Substitutions in a nanobody designed against a bacterial SAM-dependent methyltransferase

Target, a bacterial SAM-dependent methyltransferase: MSGAPEEGTETLDELRAYDLKILQQRDGYRFSLDPLLLCAFSCLTEGGRGIDLGTGSGIIPLVLARRCPGSTFVGVEFQERMAHLAERNVHLNGLAERIAILREDVLGLRRRFPVSSFDLVLSNPPYRRRGTGKISPRAGRDDARHESTATLADFLESAKYLVKTTGRICFIYHPARLPELMAHAASLKLACLRLRLVHGTRTAPARMAMVEFAKGRRGDLEVLPPLVVRNDDYTYSAEVAELLGEYGPEGGYSTSEQ

Starting nanobody, numbered sequentially along the chain: QVQLQESGGGLVQAGGSLRLSCAASGQTSRILMVGWFRQAPGKEREFVALIIIRPGVTYYADSVQGRFTISRDNAETTVYLQMNSLKPEDTAVYYCAALLIGASVNDEDNDYWGQGTQVTVSS

All structures and effects come from computational modelling of the complex, not from measurement.

The first mutant changes Y to A at position 59, in CDR2 of the starting nanobody, and predicted binding is much weaker. Y59 packs against F113, P114, S117 and F118, a largely nonpolar loop patch on the target. With alanine, the complex can no longer be modelled with confidence, probably because a methyl group leaves that patch uncovered. The starting design remains the template.

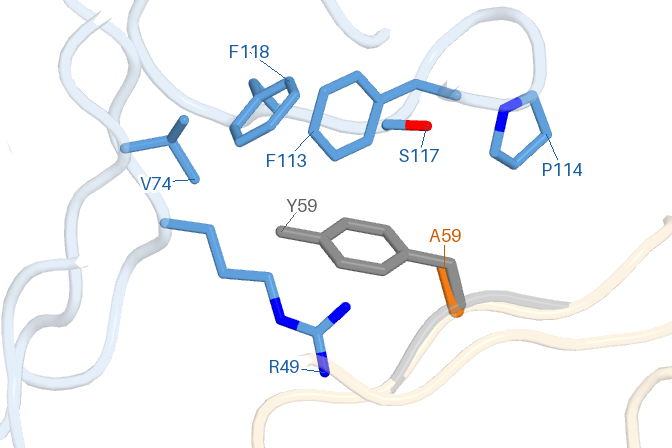
Y to A at position 59, overlaid on the template's pose, with the old side chain in gray, the new one in orange and target residues R49, V74, F113, P114, S117 and F118 in blue. Only one of the repeated predictions is pictured each time, with dashes for its possible hydrogen bonds; some don't hold up in repeat predictions, and the text doesn't count them.

Replacing L with F at position 99, in CDR3, is strongly disfavored by the calculation. The leucine rests against R112 in a target helix, whereas the phenylalanine mutant has no reliable placement. A rigid aromatic ring may be too bulky for this space. Leucine stays.

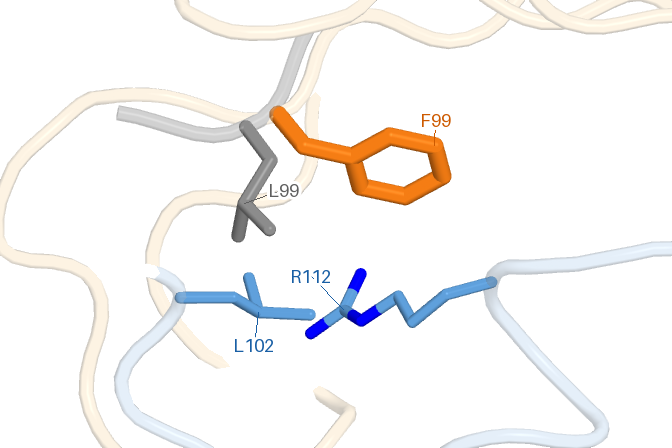
L to F at position 99, with target residues L102 and R112.

Changing L to Y at position 32, in CDR1, is predicted to weaken binding greatly. L32 only grazes the target strand at A100, I101 and L102, yet tyrosine leaves the binding mode uncertain. A small gap that holds leucine may not accommodate a larger ring and its hydroxyl group. The template is unchanged.

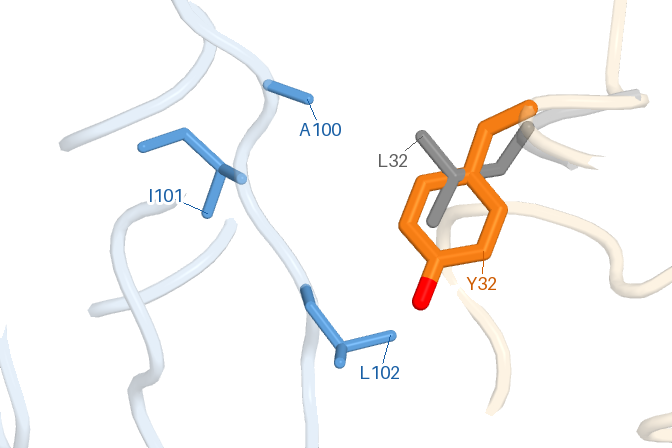
L to Y at position 32, overlaid on the template's pose, with target residues A100, I101 and L102.

With I to T at position 52, in CDR2, predicted affinity falls sharply. Isoleucine packs on the target's F113, and the threonine mutant yields no trustworthy complex. Both side chains are beta-branched, but threonine is smaller and polar, which plausibly makes it a poor partner for the aromatic ring. Isoleucine is retained.

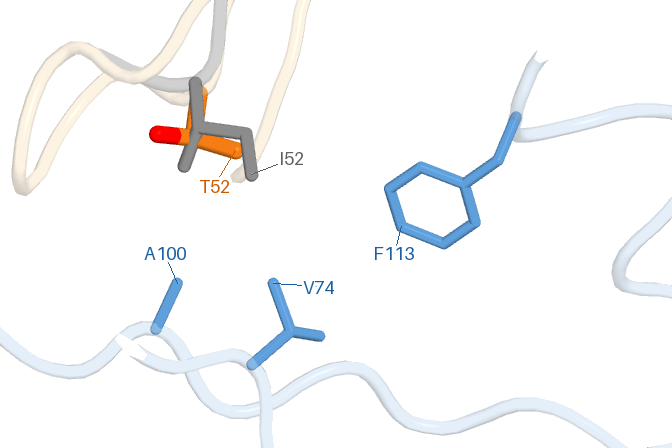
I to T at position 52, with target residues V74, A100 and F113.

The substitution of D to G at position 107, in CDR3, is predicted to strengthen binding. Neither residue makes a steady contact with the target, so the contacts do not explain the gain. Removing a charge or freeing the loop backbone might act indirectly. This mutant becomes the template.

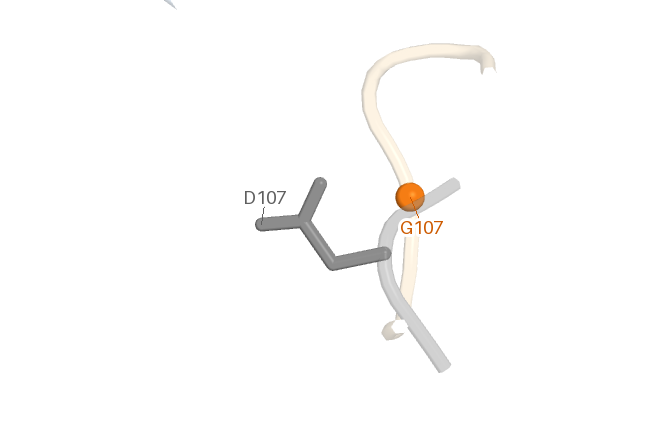
D to G at position 107, with the earlier nanobody overlaid on the new pose and no target residue near enough to draw.

G to N at position 102, also in CDR3, is expected to hurt considerably. The glycine lies lightly against the target's R103. Asparagine instead brushes H84 and E87, and the nanobody shifts on the target. The polar amide may favor a different arrangement without finding firm partners there, although these faint contacts do not settle the cause. Glycine is kept.

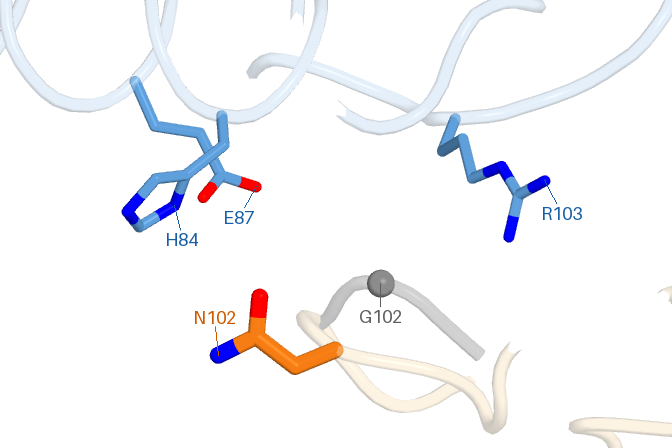
G to N at position 102, with target residues H84, E87 and R103.

When P is changed to L at position 55, in CDR2, predicted affinity rises substantially. Proline packs on the target's T72, E97 and R98. Leucine gives up T72, keeps E97 and R98, and reaches I99 and A100 in the adjoining strand. The neighboring nanobody residue R54, paired with the target's E97 in the starting design, now forms a salt bridge with E87, packs on A96 and hydrogen bonds to the A96 backbone. Meanwhile, the nanobody's V105 loses its packing on the target's R103.

Leucine probably helps both by covering more nonpolar surface and by releasing the backbone constraint of proline, allowing R54 to settle differently. The mutant, carrying G107 and L55, becomes the template.

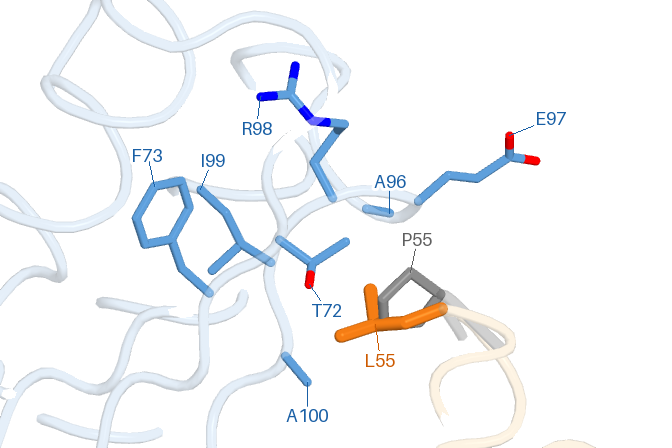
P to L at position 55, with target residues T72, F73 and A96 through A100.

Y to M at position 59 leaves predicted binding about the same. Methionine preserves the packing on the target's F113, P114, S117 and F118, but not the contact that tyrosine makes with R49 in this template. Elsewhere, the nanobody's M33 gains packing on R112 and F113, and its R54 gains a hydrogen bond to H91. Taken with the alanine result, this suggests that the patch needs a sizeable nonpolar surface, which need not be aromatic. The template keeps tyrosine.

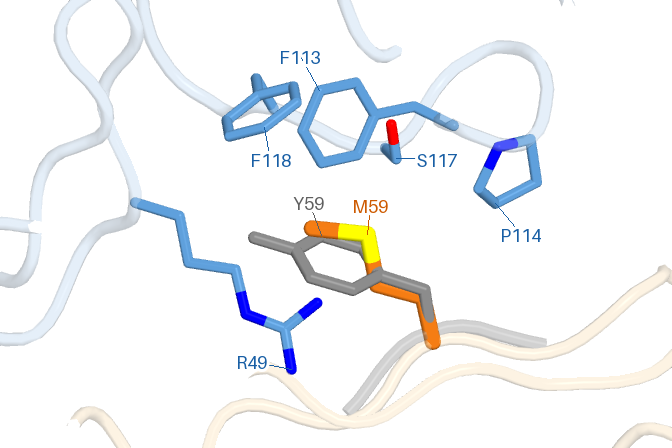
Y to M at position 59, with target residues R49, F113, P114, S117 and F118.

The calculation is essentially indifferent to L to V at position 99. Where leucine packs on the target's R112, the shorter valine only skims R112 and L102. The nanobody's M33 now packs on both of those residues, perhaps compensating, and its R54 adds a hydrogen bond to the target's H91. The position appears to tolerate a smaller aliphatic group much better than an aromatic ring. Valine is not carried forward.

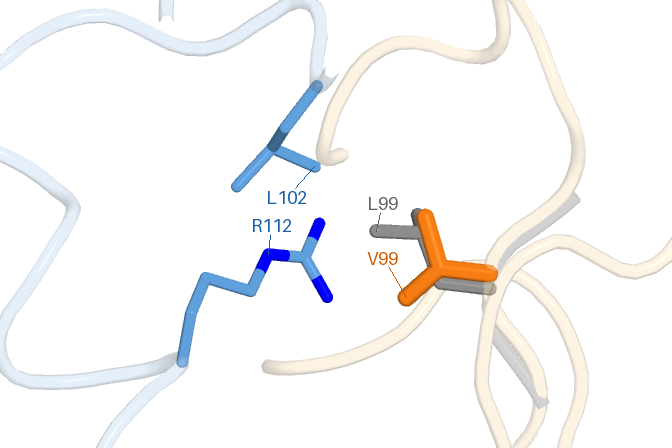
L to V at position 99, with target residues L102 and R112.

For Y to R at position 59, predicted binding is far weaker. Tyrosine covers the target's R49 and the patch from F113 to F118, while the arginine mutant cannot be placed with confidence. Since methionine is tolerated, length alone seems insufficient. A positive charge is probably costly against phenylalanine and proline, especially next to R49. Tyrosine remains.

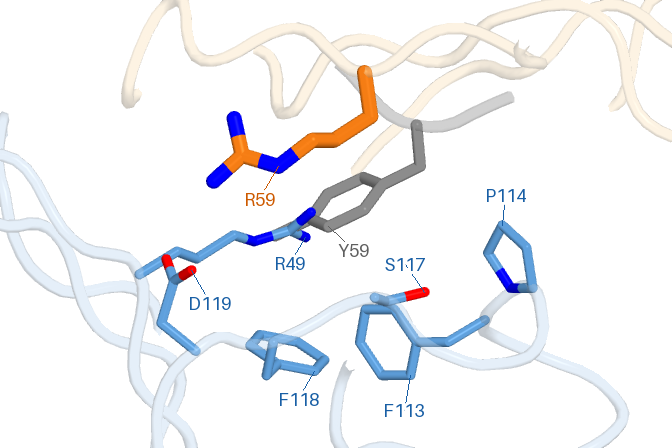
Y to R at position 59, with target residues R49, F113, P114, S117, F118 and D119.

Changing N to D at position 106, in CDR3, has little effect on predicted affinity. Neither side chain touches the target consistently, so the added charge has no evident partner. The nanobody's Y59 loses its packing on the target's R49 at no apparent cost, again suggesting that this contact is dispensable. The template stands.

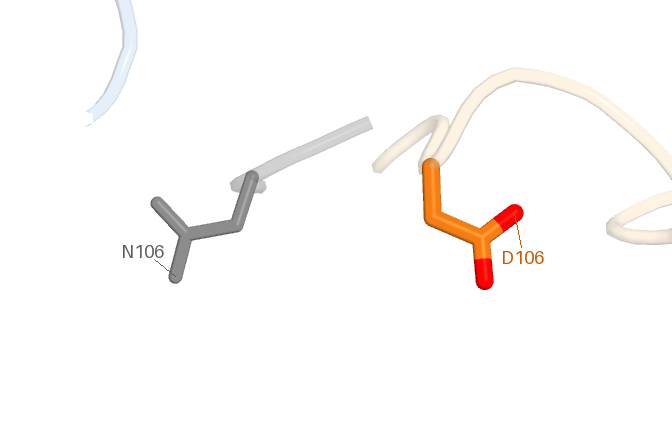
N to D at position 106, with the earlier nanobody overlaid on the new pose and no target residue near enough to draw.

V to E at position 105, in CDR3, is expected neither to help nor to hurt appreciably. Valine makes only a glancing contact with the target's R103. Glutamate forms no salt bridge with that arginine and instead brushes H146, while the nanobody's M33 gains packing on R112. The position seems too peripheral for the charge to matter, and valine is retained.

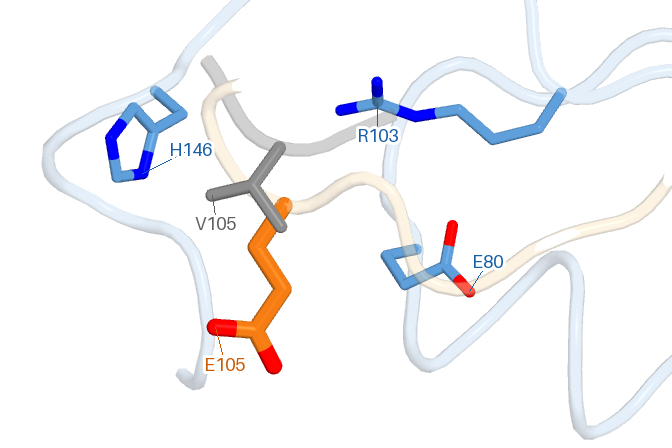
V to E at position 105, with target residues E80, R103 and H146.

With G to I at position 102, predicted binding is largely unchanged. Isoleucine replaces the faint contact with the target's R103 by packing on A83, H84 and E87, and the nanobody's M33 again picks up R112. The extra packing brings no net gain. Bulk alone is also unlikely to explain the earlier asparagine result. Polarity may matter, but that mutant was built before L55 was introduced, so the comparison is imperfect. Glycine stays.

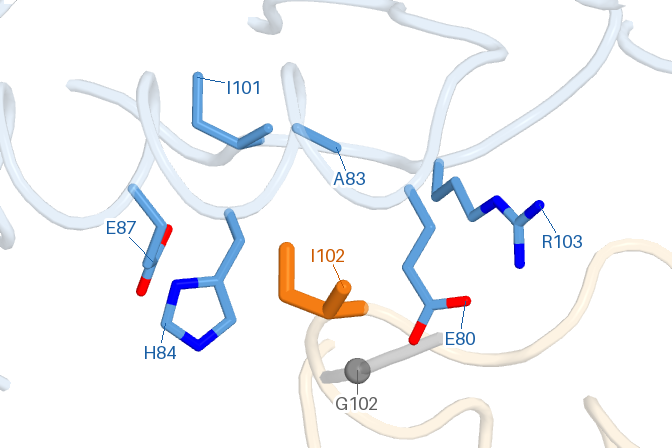
G to I at position 102, with target residues E80, A83, H84, E87, I101 and R103.

S to Q at position 104, in CDR3, is roughly neutral in the calculation. Serine lightly touches the target's R103, and glutamine extends to E80 as well without engaging either firmly. The longer polar side chain probably remains mostly in solvent. The substitution is not adopted.

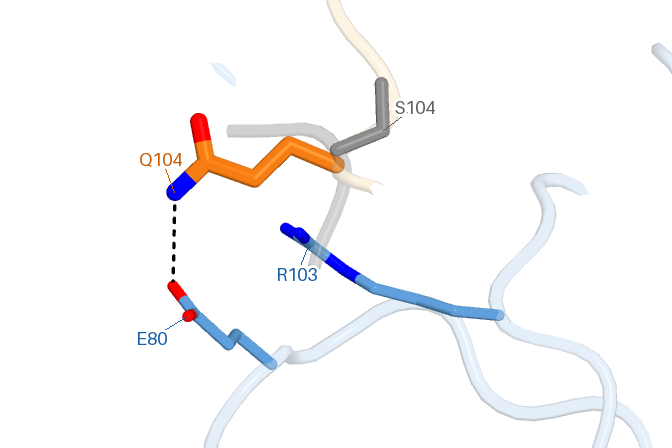
S to Q at position 104, with target residues E80 and R103.

Replacing R with Y at position 54, in CDR2, is predicted to weaken binding. Arginine forms a salt bridge with the target's E87, hydrogen bonds to the backbone of A96 and I99, and packs on A96. Tyrosine merely grazes A96 and E97. The nanobody's V105 regains packing on the target's R103, but this does not offset the loss. The site appears suited to a guanidinium group, which can pair with a carboxylate while donating hydrogen bonds to backbone carbonyls. Arginine is kept.

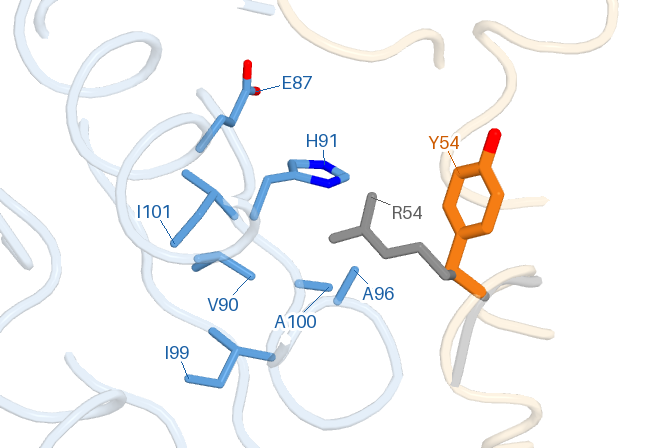
R to Y at position 54, with target residues E87, V90, H91, A96, I99, A100 and I101.

The best design combines D to G at position 107 with P to L at position 55. Its interface is modelled with confidence, and its predicted binding is much stronger than that of the starting nanobody.

Final nanobody: QVQLQESGGGLVQAGGSLRLSCAASGQTSRILMVGWFRQAPGKEREFVALIIIRLGVTYYADSVQGRFTISRDNAETTVYLQMNSLKPEDTAVYYCAALLIGASVNGEDNDYWGQGTQVTVSS

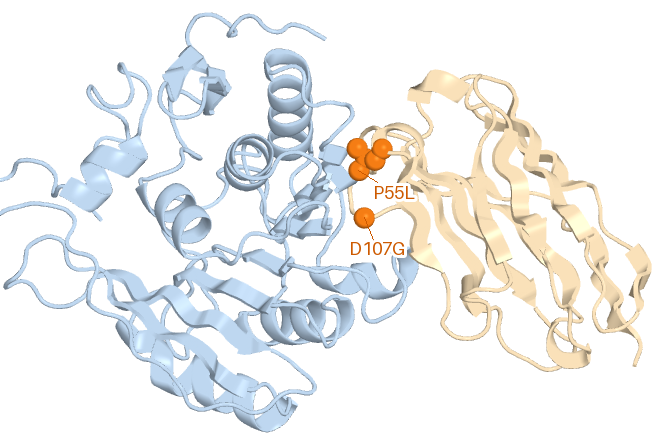
The final complex, with the target in pale blue, the nanobody in pale orange and the substituted positions 55 and 107 as orange spheres.

Against this target, the predictions favor an interface centered on CDR2. They favor leucine at nanobody position 55 to cover the target from E97 to A100, and arginine at 54 to engage E87 and the nearby backbone. The target's F113 to F118 patch calls for a large uncharged side chain at 59, tyrosine or methionine, and for isoleucine rather than threonine at 52. Medium-sized aliphatic residues suit position 32, beside the target's L102, and position 99, beside its R112.

The final model also includes supporting contacts that were not tested by substitution. Nanobody F47 and L50 pack on the target's P114 and F113, respectively, V57 packs on R49 and T72, and T58 makes a backbone hydrogen bond with R49. Nanobody D109 and D111 form salt bridges with the target's R111 and R112, respectively.

The calculations disfavor aromatic rings at nanobody positions 32, 54 and 99, alanine or arginine at 59, and asparagine at 102. They are indifferent to the substitutions tried at 104 to 106, and prefer glycine to aspartate at 107 for reasons the contacts do not reveal.